The target is a tetratricopeptide repeat protein from Janibacter, possibly a single domain of it: MTTTTRELYGFERYERAKHAFDDGRYTDAARDLEDFFTDLAAARAEGADDPVGHGTAEMHLILARAYFHSAQLERAAAAAREVIAACPDDAYAHLLLGRSLERAGHKDEARGPLRLAELLGGYGTGGGPSAEVSDEGL

The starting design is an 81-residue minibinder: MTEKDEILEELLANAKTKEQLEKVYKAETAALKMMKKFVAYLKKGVKKGIKVEEYKRKTKELEAVIKYQKEILKVLKKKLN

Predicted structure:
Amino acid sequence: MTTTTRELYGFERYERAKHAFDDGRYTDAARDLEDFFTDLAAARAEGADDPVGHGTAEMHLILARAYFHSAQLERAAAAAREVIAACPDDAYAHLLLGRSLERAGHKDEARGPLRLAELLGGYGTGGGPSAEVSDEGL
Amino acid sequence: MTEKDEILEELLANAKTKEQLEKVYKAETAALKMMKKFVAYLKKGVKKGIKVEEYKRKTKELEAVIKYQKEILKVLKKKLN
Repeated sequence: MTTTTRELYGFERYERAKHAFDDGRYTDAARDLEDFFTDLAAARAEGADDPVGHGTAEMHLILARAYFHSAQLERAAAAAREVIAACPDDAYAHLLLGRSLERAGHKDEARGPLRLAELLGGYGTGGGPSAEVSDEGL
Repeated sequence: MTEKDEILEELLANAKTKEQLEKVYKAETAALKMMKKFVAYLKKGVKKGIKVEEYKRKTKELEAVIKYQKEILKVLKKKLN
């Protein structure tokens, strides 16, 4: 089995998950991506070289959004953190992390991510913790 | 009234017990750590020539936020003692 086959397999799973997400089938999208990341972790534990060939930040972003829209808020936060680990300057990922934590009842922990989302991309410019950051575009 | 003072007032309004204040202190400490890591990321990017003017501007903004975050933490720590 070649690296090219593995890259195409990852791309096909991404496209399937993105299609499910675009259709509003958020739990389906999350399940597809969960299965992908399980397979990826198993491959990496066996010492496989970078089996995707690229970062997985976009896949983590779709997963985080799928969790968010299906109210799996702790999981949404964890997935958003994976995006931030790969792309620390992604303002949208910080927003998604902050909104996920806020809705999960971790309002104190959400303050840092929401503040960075504002500084990086202008999200939530209300000036105080009581200012509601819109879910628009999430 | 400064933005720092507004933030601190709201944090204290939500932290009536010592347990609540400890939770807030831990959360604000984590926020500071995240801001510092991000500044380090931005500075590395500037050294590599990545988005130099944007990263320099964001670094200045974030360093100002870090300064008053440290002041907030000093106040919270004193109240915990």

The site centres on a helical stretch of the target, with charged Asp108, Arg111 and Arg115 followed by hydrophobic Leu116, Leu119 and Leu120. A target loop adds Pro88 and Asp89.

All structures and binding effects here are computed, not measured, and may be mistaken. Each variant is built on the best design so far, the template, and compared with it.

## Variant 1: positions 10 and 58

The binder's glutamate 10 goes to histidine and lysine 58 to leucine. Glu10 rests against the target's Pro129 and hydrogen-bonds to the Ser130 backbone, while Lys58 touches target Leu120 and bonds to its backbone. The pair tends to worsen predicted binding.

The model cannot place this variant reliably. Losing those hydrogen bonds may matter, but neither mutation can be singled out.

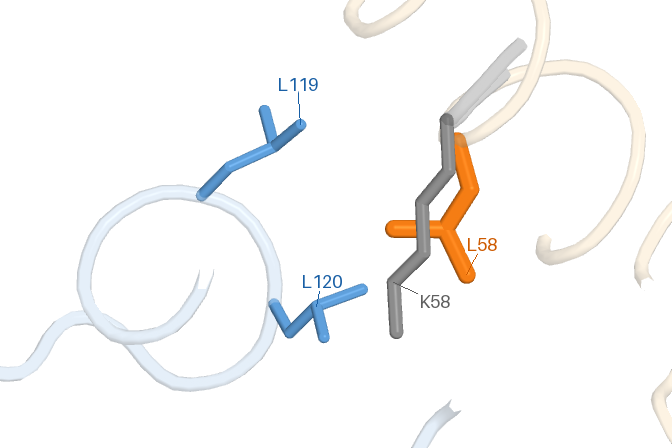
Lysine 58 to leucine near target Leu119 and Leu120, with the old side chain gray, the new one orange and target residues blue. Throughout, dashed lines are the polar contacts of just the one model drawn; a bond that most other predictions lack is treated as absent in the text.

## Variant 2: position 58

Lysine 58 to glutamate changes only the binder's partner for target Leu120. It appears to impair modelled binding.

No dependable pose emerges. Glutamate reverses the charge and cannot donate lysine's hydrogen bond, either of which could contribute.

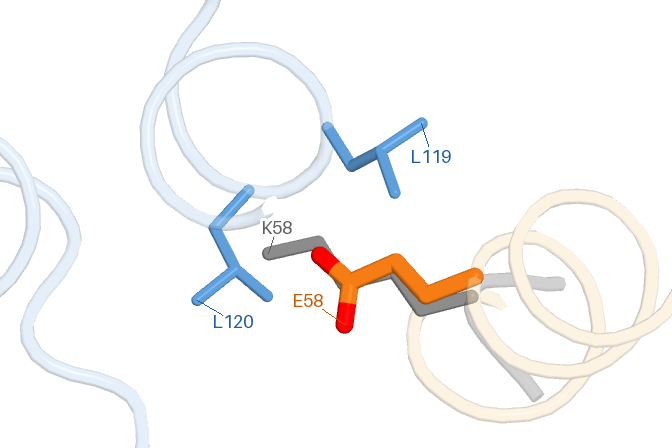
Lysine 58 to glutamate beside target Leu119 and Leu120.

## Variant 3: positions 10 and 27

Glutamate 10 to isoleucine comes with alanine 27 to asparagine. Glu10 meets the target's Pro129 and Ser130, and Ala27 sits against its Asp108. Should the binder carry both mutations, its affinity is expected to fall sharply.

The bound arrangement is again uncertain. Asparagine may crowd a spot that suits alanine, or Glu10's hydrogen bond may be missed.

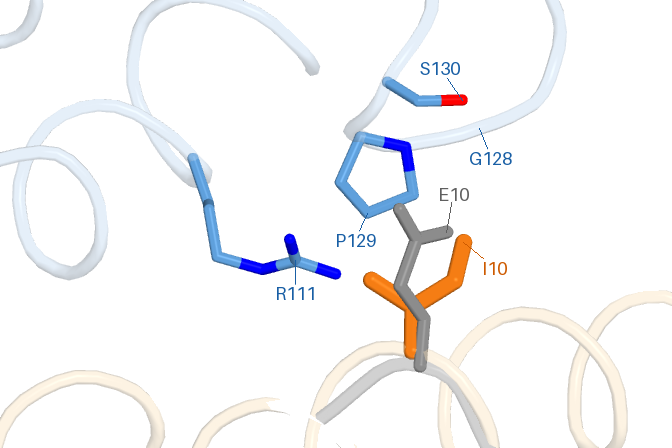
Glutamate 10 to isoleucine, overlaid on the template's pose, with target Arg111, Gly128, Pro129 and Ser130.

## Variant 4: position 7

Isoleucine 7 to glutamate alters a first-helix residue that only grazes the target's Arg111 and Arg115. The prediction is a binder likely looser than the template.

An acid near arginines sounds attractive, but there is no trustworthy pose to inspect. Perhaps isoleucine's shape helps hold the binder's helices in place.

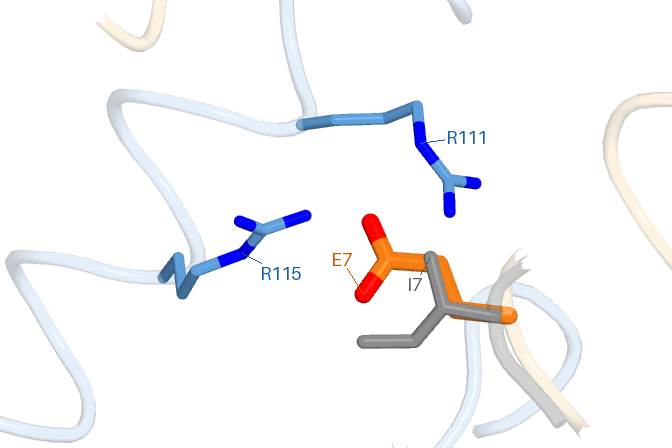
Isoleucine 7 to glutamate, overlaid on the template's pose, with target Arg111 and Arg115.

## Variant 5: position 61

Glutamate 61 to isoleucine replaces a third-helix residue that brushes target Leu119. Predicted binding under this mutation is improved, and the variant becomes the template.

Ile61 itself only skims target Leu120. Elsewhere, the binder's Met34 and Phe38 reach target His94 and its Leu62 meets Leu120, while Lys58 loses its backbone bond and Val65 eases off Leu119. Removing a charge beside the target's leucines plausibly helps.

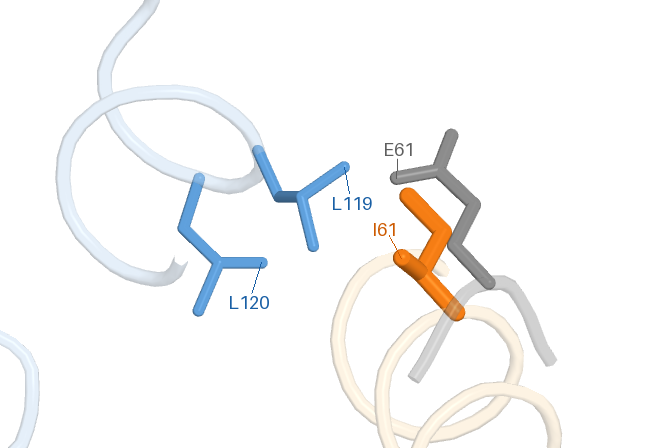
Glutamate 61 to isoleucine beside target Leu119 and Leu120.

## Variant 6: position 58

Lysine 58 to methionine swaps a side chain that still leans on target Leu120. What it produces in the model is weaker binding.

Met58 keeps that contact, but the binder's Met34 and Phe38 leave target His94, and its Tyr41 leaves Asp89. The cost may lie in these shifts elsewhere.

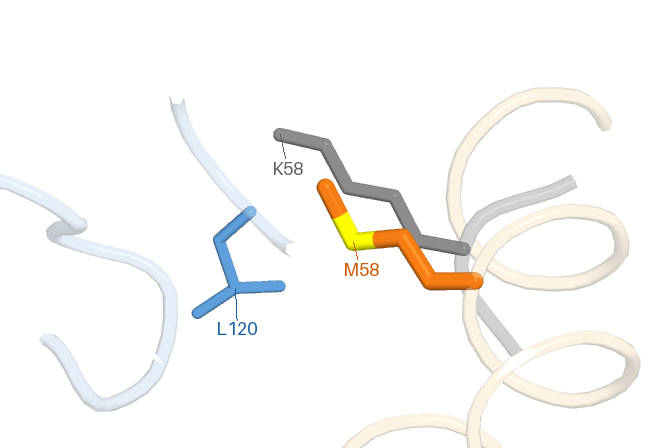
Lysine 58 to methionine beside target Leu120.

## Variant 7: positions 65 and 68

Consider valine 65 to tryptophan with tyrosine 68 to glutamine. Val65 hardly reaches the target's Arg115 and Leu119, and Tyr68 has no lasting target contact. Together the mutations tend to improve predicted binding, and both are carried forward.

Trp65 lies against Arg115 and Leu119, and Gln68 hydrogen-bonds to Arg115. The binder's Met34 also moves from target His94 to Gly112 and Pro113. Better coverage around Arg115 probably helps, though the credit cannot be divided.

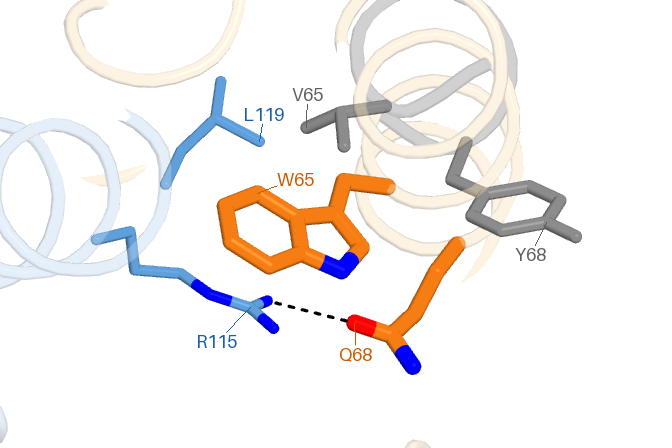
Valine 65 to tryptophan and tyrosine 68 to glutamine, with target Arg115 and Leu119.

## Variant 8: position 62

Leucine 62 to serine changes a binder residue nestled against target Leu119. It appears to impair predicted binding severely.

Ser62 scarcely reaches Leu119, and the binder's Phe38 and Trp65 lose their hold on it too. A small polar side chain probably leaves this hydrophobic patch poorly covered.

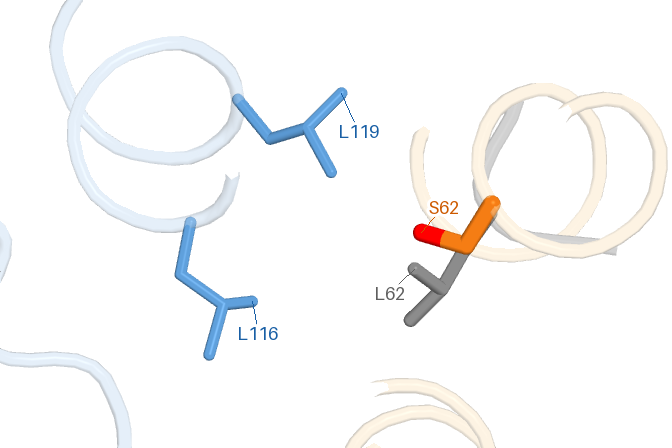
Leucine 62 to serine with target Leu116 and Leu119.

## Variant 9: position 7

Isoleucine 7 to leucine moves a branch in a side chain lightly touching target Arg111 and Arg115. Should the binder carry it, computed affinity falls.

Leu7 settles against Arg111, but the binder's Gln69 loses its hydrogen bond there, and Phe38 loses target Leu119. With glutamate also disfavored, isoleucine's particular shape may matter.

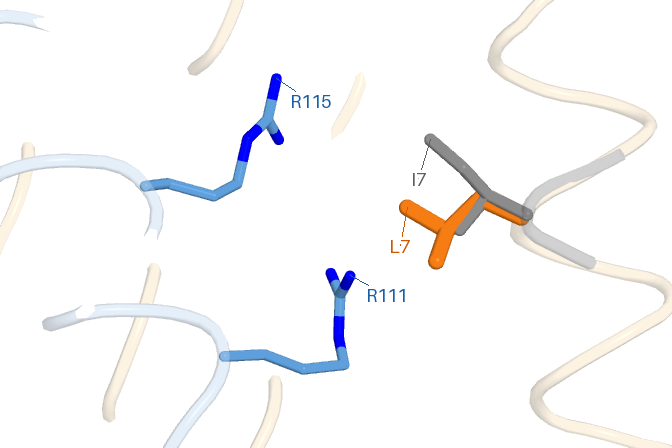
Isoleucine 7 to leucine with target Arg111 and Arg115.

## Variant 10: position 38

Phenylalanine 38 to valine shrinks a second-helix residue spanning the target's Pro88, Asp89, Leu116, Leu119 and Leu120. The prediction is a binder likely tighter than the template, which it replaces.

Val38 keeps only Pro88. However, the binder's Met34 trades target Gly112 and Pro113 for Ile84 and His94, and Tyr41 regains Asp89, although Lys51 loses its salt bridge there. Less bulk may let the helix seat better.

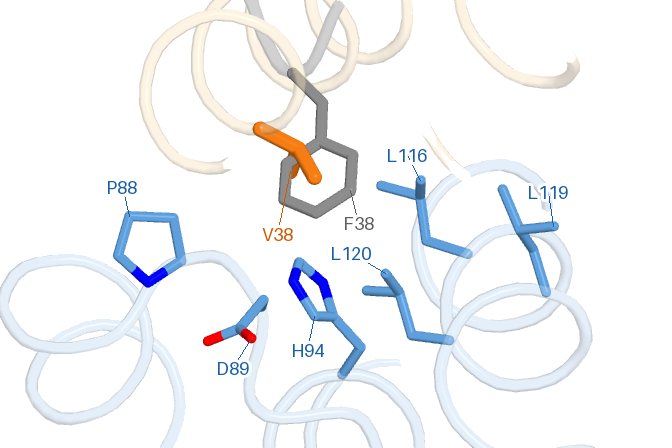
Phenylalanine 38 to valine with target Pro88, Asp89, His94, Leu116, Leu119 and Leu120.

## Variant 11: position 3

Glutamate 3 to leucine replaces a salt-bridge partner of target Arg115. Modelled binding is preserved, and the template stays.

Leu3 finds no stable contact, while small packing gains and losses appear elsewhere. The bridge, near the binder's tip, may be worth little.

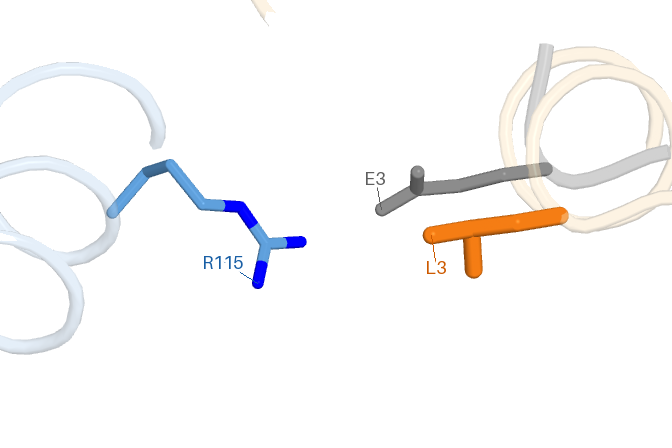
Glutamate 3 to leucine with target Arg115.

## Variant 12: position 65

Tryptophan 65 to tyrosine changes the ring covering target Arg115, Leu116 and Leu119. What it produces is essentially unaltered predicted binding, so tryptophan stays.

Tyr65 touches Arg115 and Leu119 and hydrogen-bonds to the arginine, while the binder's Gln68 loses its own bond. The exchange may roughly cancel out.

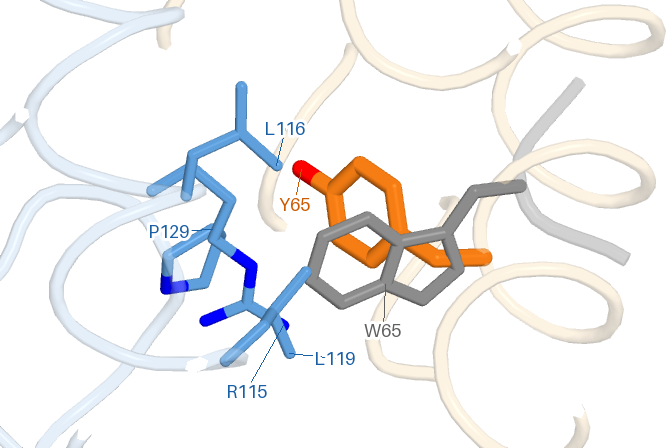
Tryptophan 65 to tyrosine with target Arg115, Leu116, Leu119 and Pro129.

## Variant 13: positions 58 and 68

Consider lysine 58 to valine with glutamine 68 to tryptophan. In this template Lys58 again bonds to the target's Leu120 backbone, and Gln68 to its Arg115. The pair tends to leave computed binding alone and is not kept.

Val58 just brushes Leu120, and Trp68 has no consistent partner. Neither hydrogen bond seems essential here, though one mutation could mask the other.

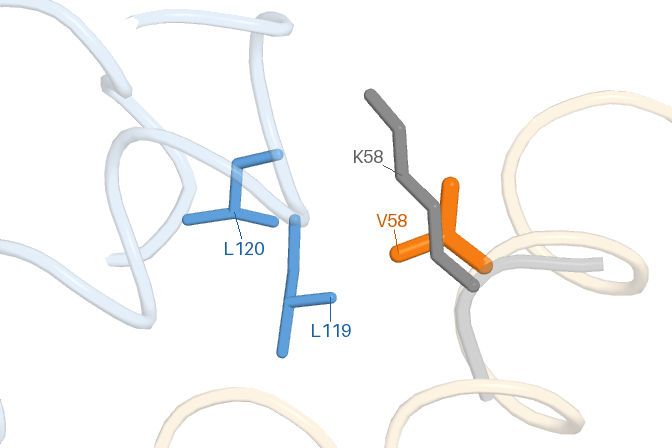
Lysine 58 to valine with target Leu119 and Leu120.

## Variant 14: position 68

Glutamine 68 to glutamate puts a charge on a hydrogen-bond partner of target Arg115. It appears to have no real effect on predicted binding, and glutamine stays.

Glu68 forms a salt bridge with Arg115. The cost of pulling water away from the charges may offset their attraction.

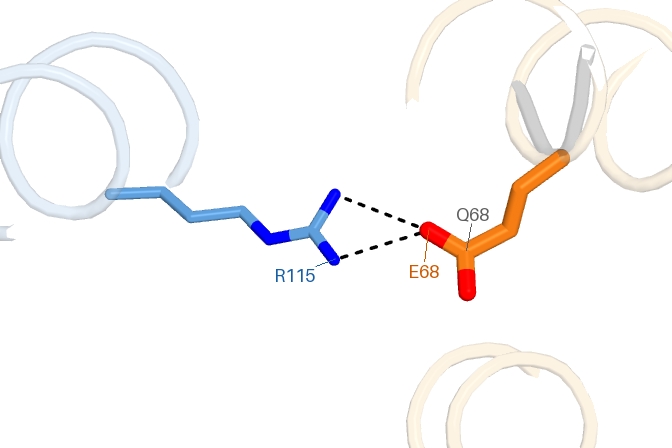
Glutamine 68 to glutamate with target Arg115.

## Variant 15: position 62

Leucine 62 to phenylalanine enlarges a residue resting on target Leu119. Should the binder carry it, affinity is expected to hold steady, so the template is unchanged.

Phe62 reaches target Leu116, Leu119 and Leu120, but the binder's Ile61 loses Leu119 and Glu3 loses its salt bridge. Leucine may already supply enough hydrophobic bulk.

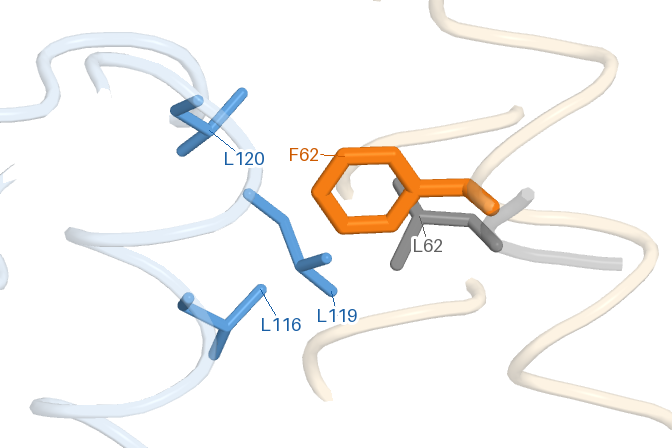
Leucine 62 to phenylalanine with target Leu116, Leu119 and Leu120.

## Variant 16: position 65

Tryptophan 65 to methionine puts a flexible chain in place of the ring over target Arg115, Leu116 and Leu119. The prediction is a binder on par with the template, which is retained.

Met65 still contacts Arg115 and Leu119, suggesting that reach matters more here than aromaticity.

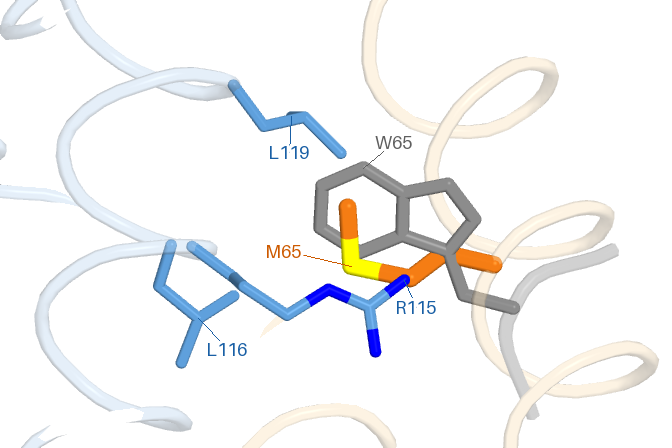
Tryptophan 65 to methionine with target Arg115, Leu116 and Leu119.

## The design and its target

The best design of the series is: MTEKDEILEELLANAKTKEQLEKVYKAETAALKMMKKVVAYLKKGVKKGIKVEEYKRKTKILEAWIKQQKEILKVLKKKLN

It carries phenylalanine 38 to valine, glutamate 61 to isoleucine, valine 65 to tryptophan and tyrosine 68 to glutamine. It is predicted to bind far better than the start, with a confidently modelled interface.

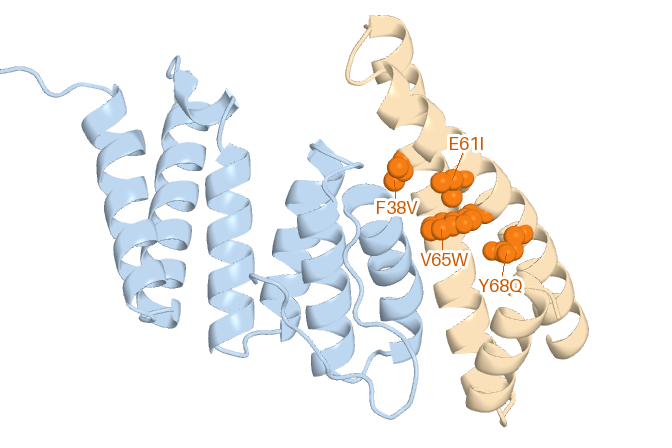
The whole final complex, with the target pale blue, the binder pale orange and side chains that differ from the start as orange spheres.

The predictions favor a binder whose third helix covers the target's leucine patch with hydrophobic side chains: isoleucine at 61, leucine or phenylalanine at 62, and tryptophan, tyrosine or methionine at 65, which also covers target Arg115. Glutamine and glutamate serve about equally at 68.

On the second helix they favor valine over phenylalanine at 38, with Met34 against the target's Ile84, His94 and Leu116. The binder's Tyr41 and Tyr55 hold the target loop at Asp89, and its Glu28 pairs with Arg111, though these residues and Met34 are never varied.

The predictions argue most strongly against serine at binder position 62, and against combining isoleucine at 10 with asparagine at 27. They also favor keeping Ile7 over leucine or glutamate, and Lys58 over glutamate or methionine.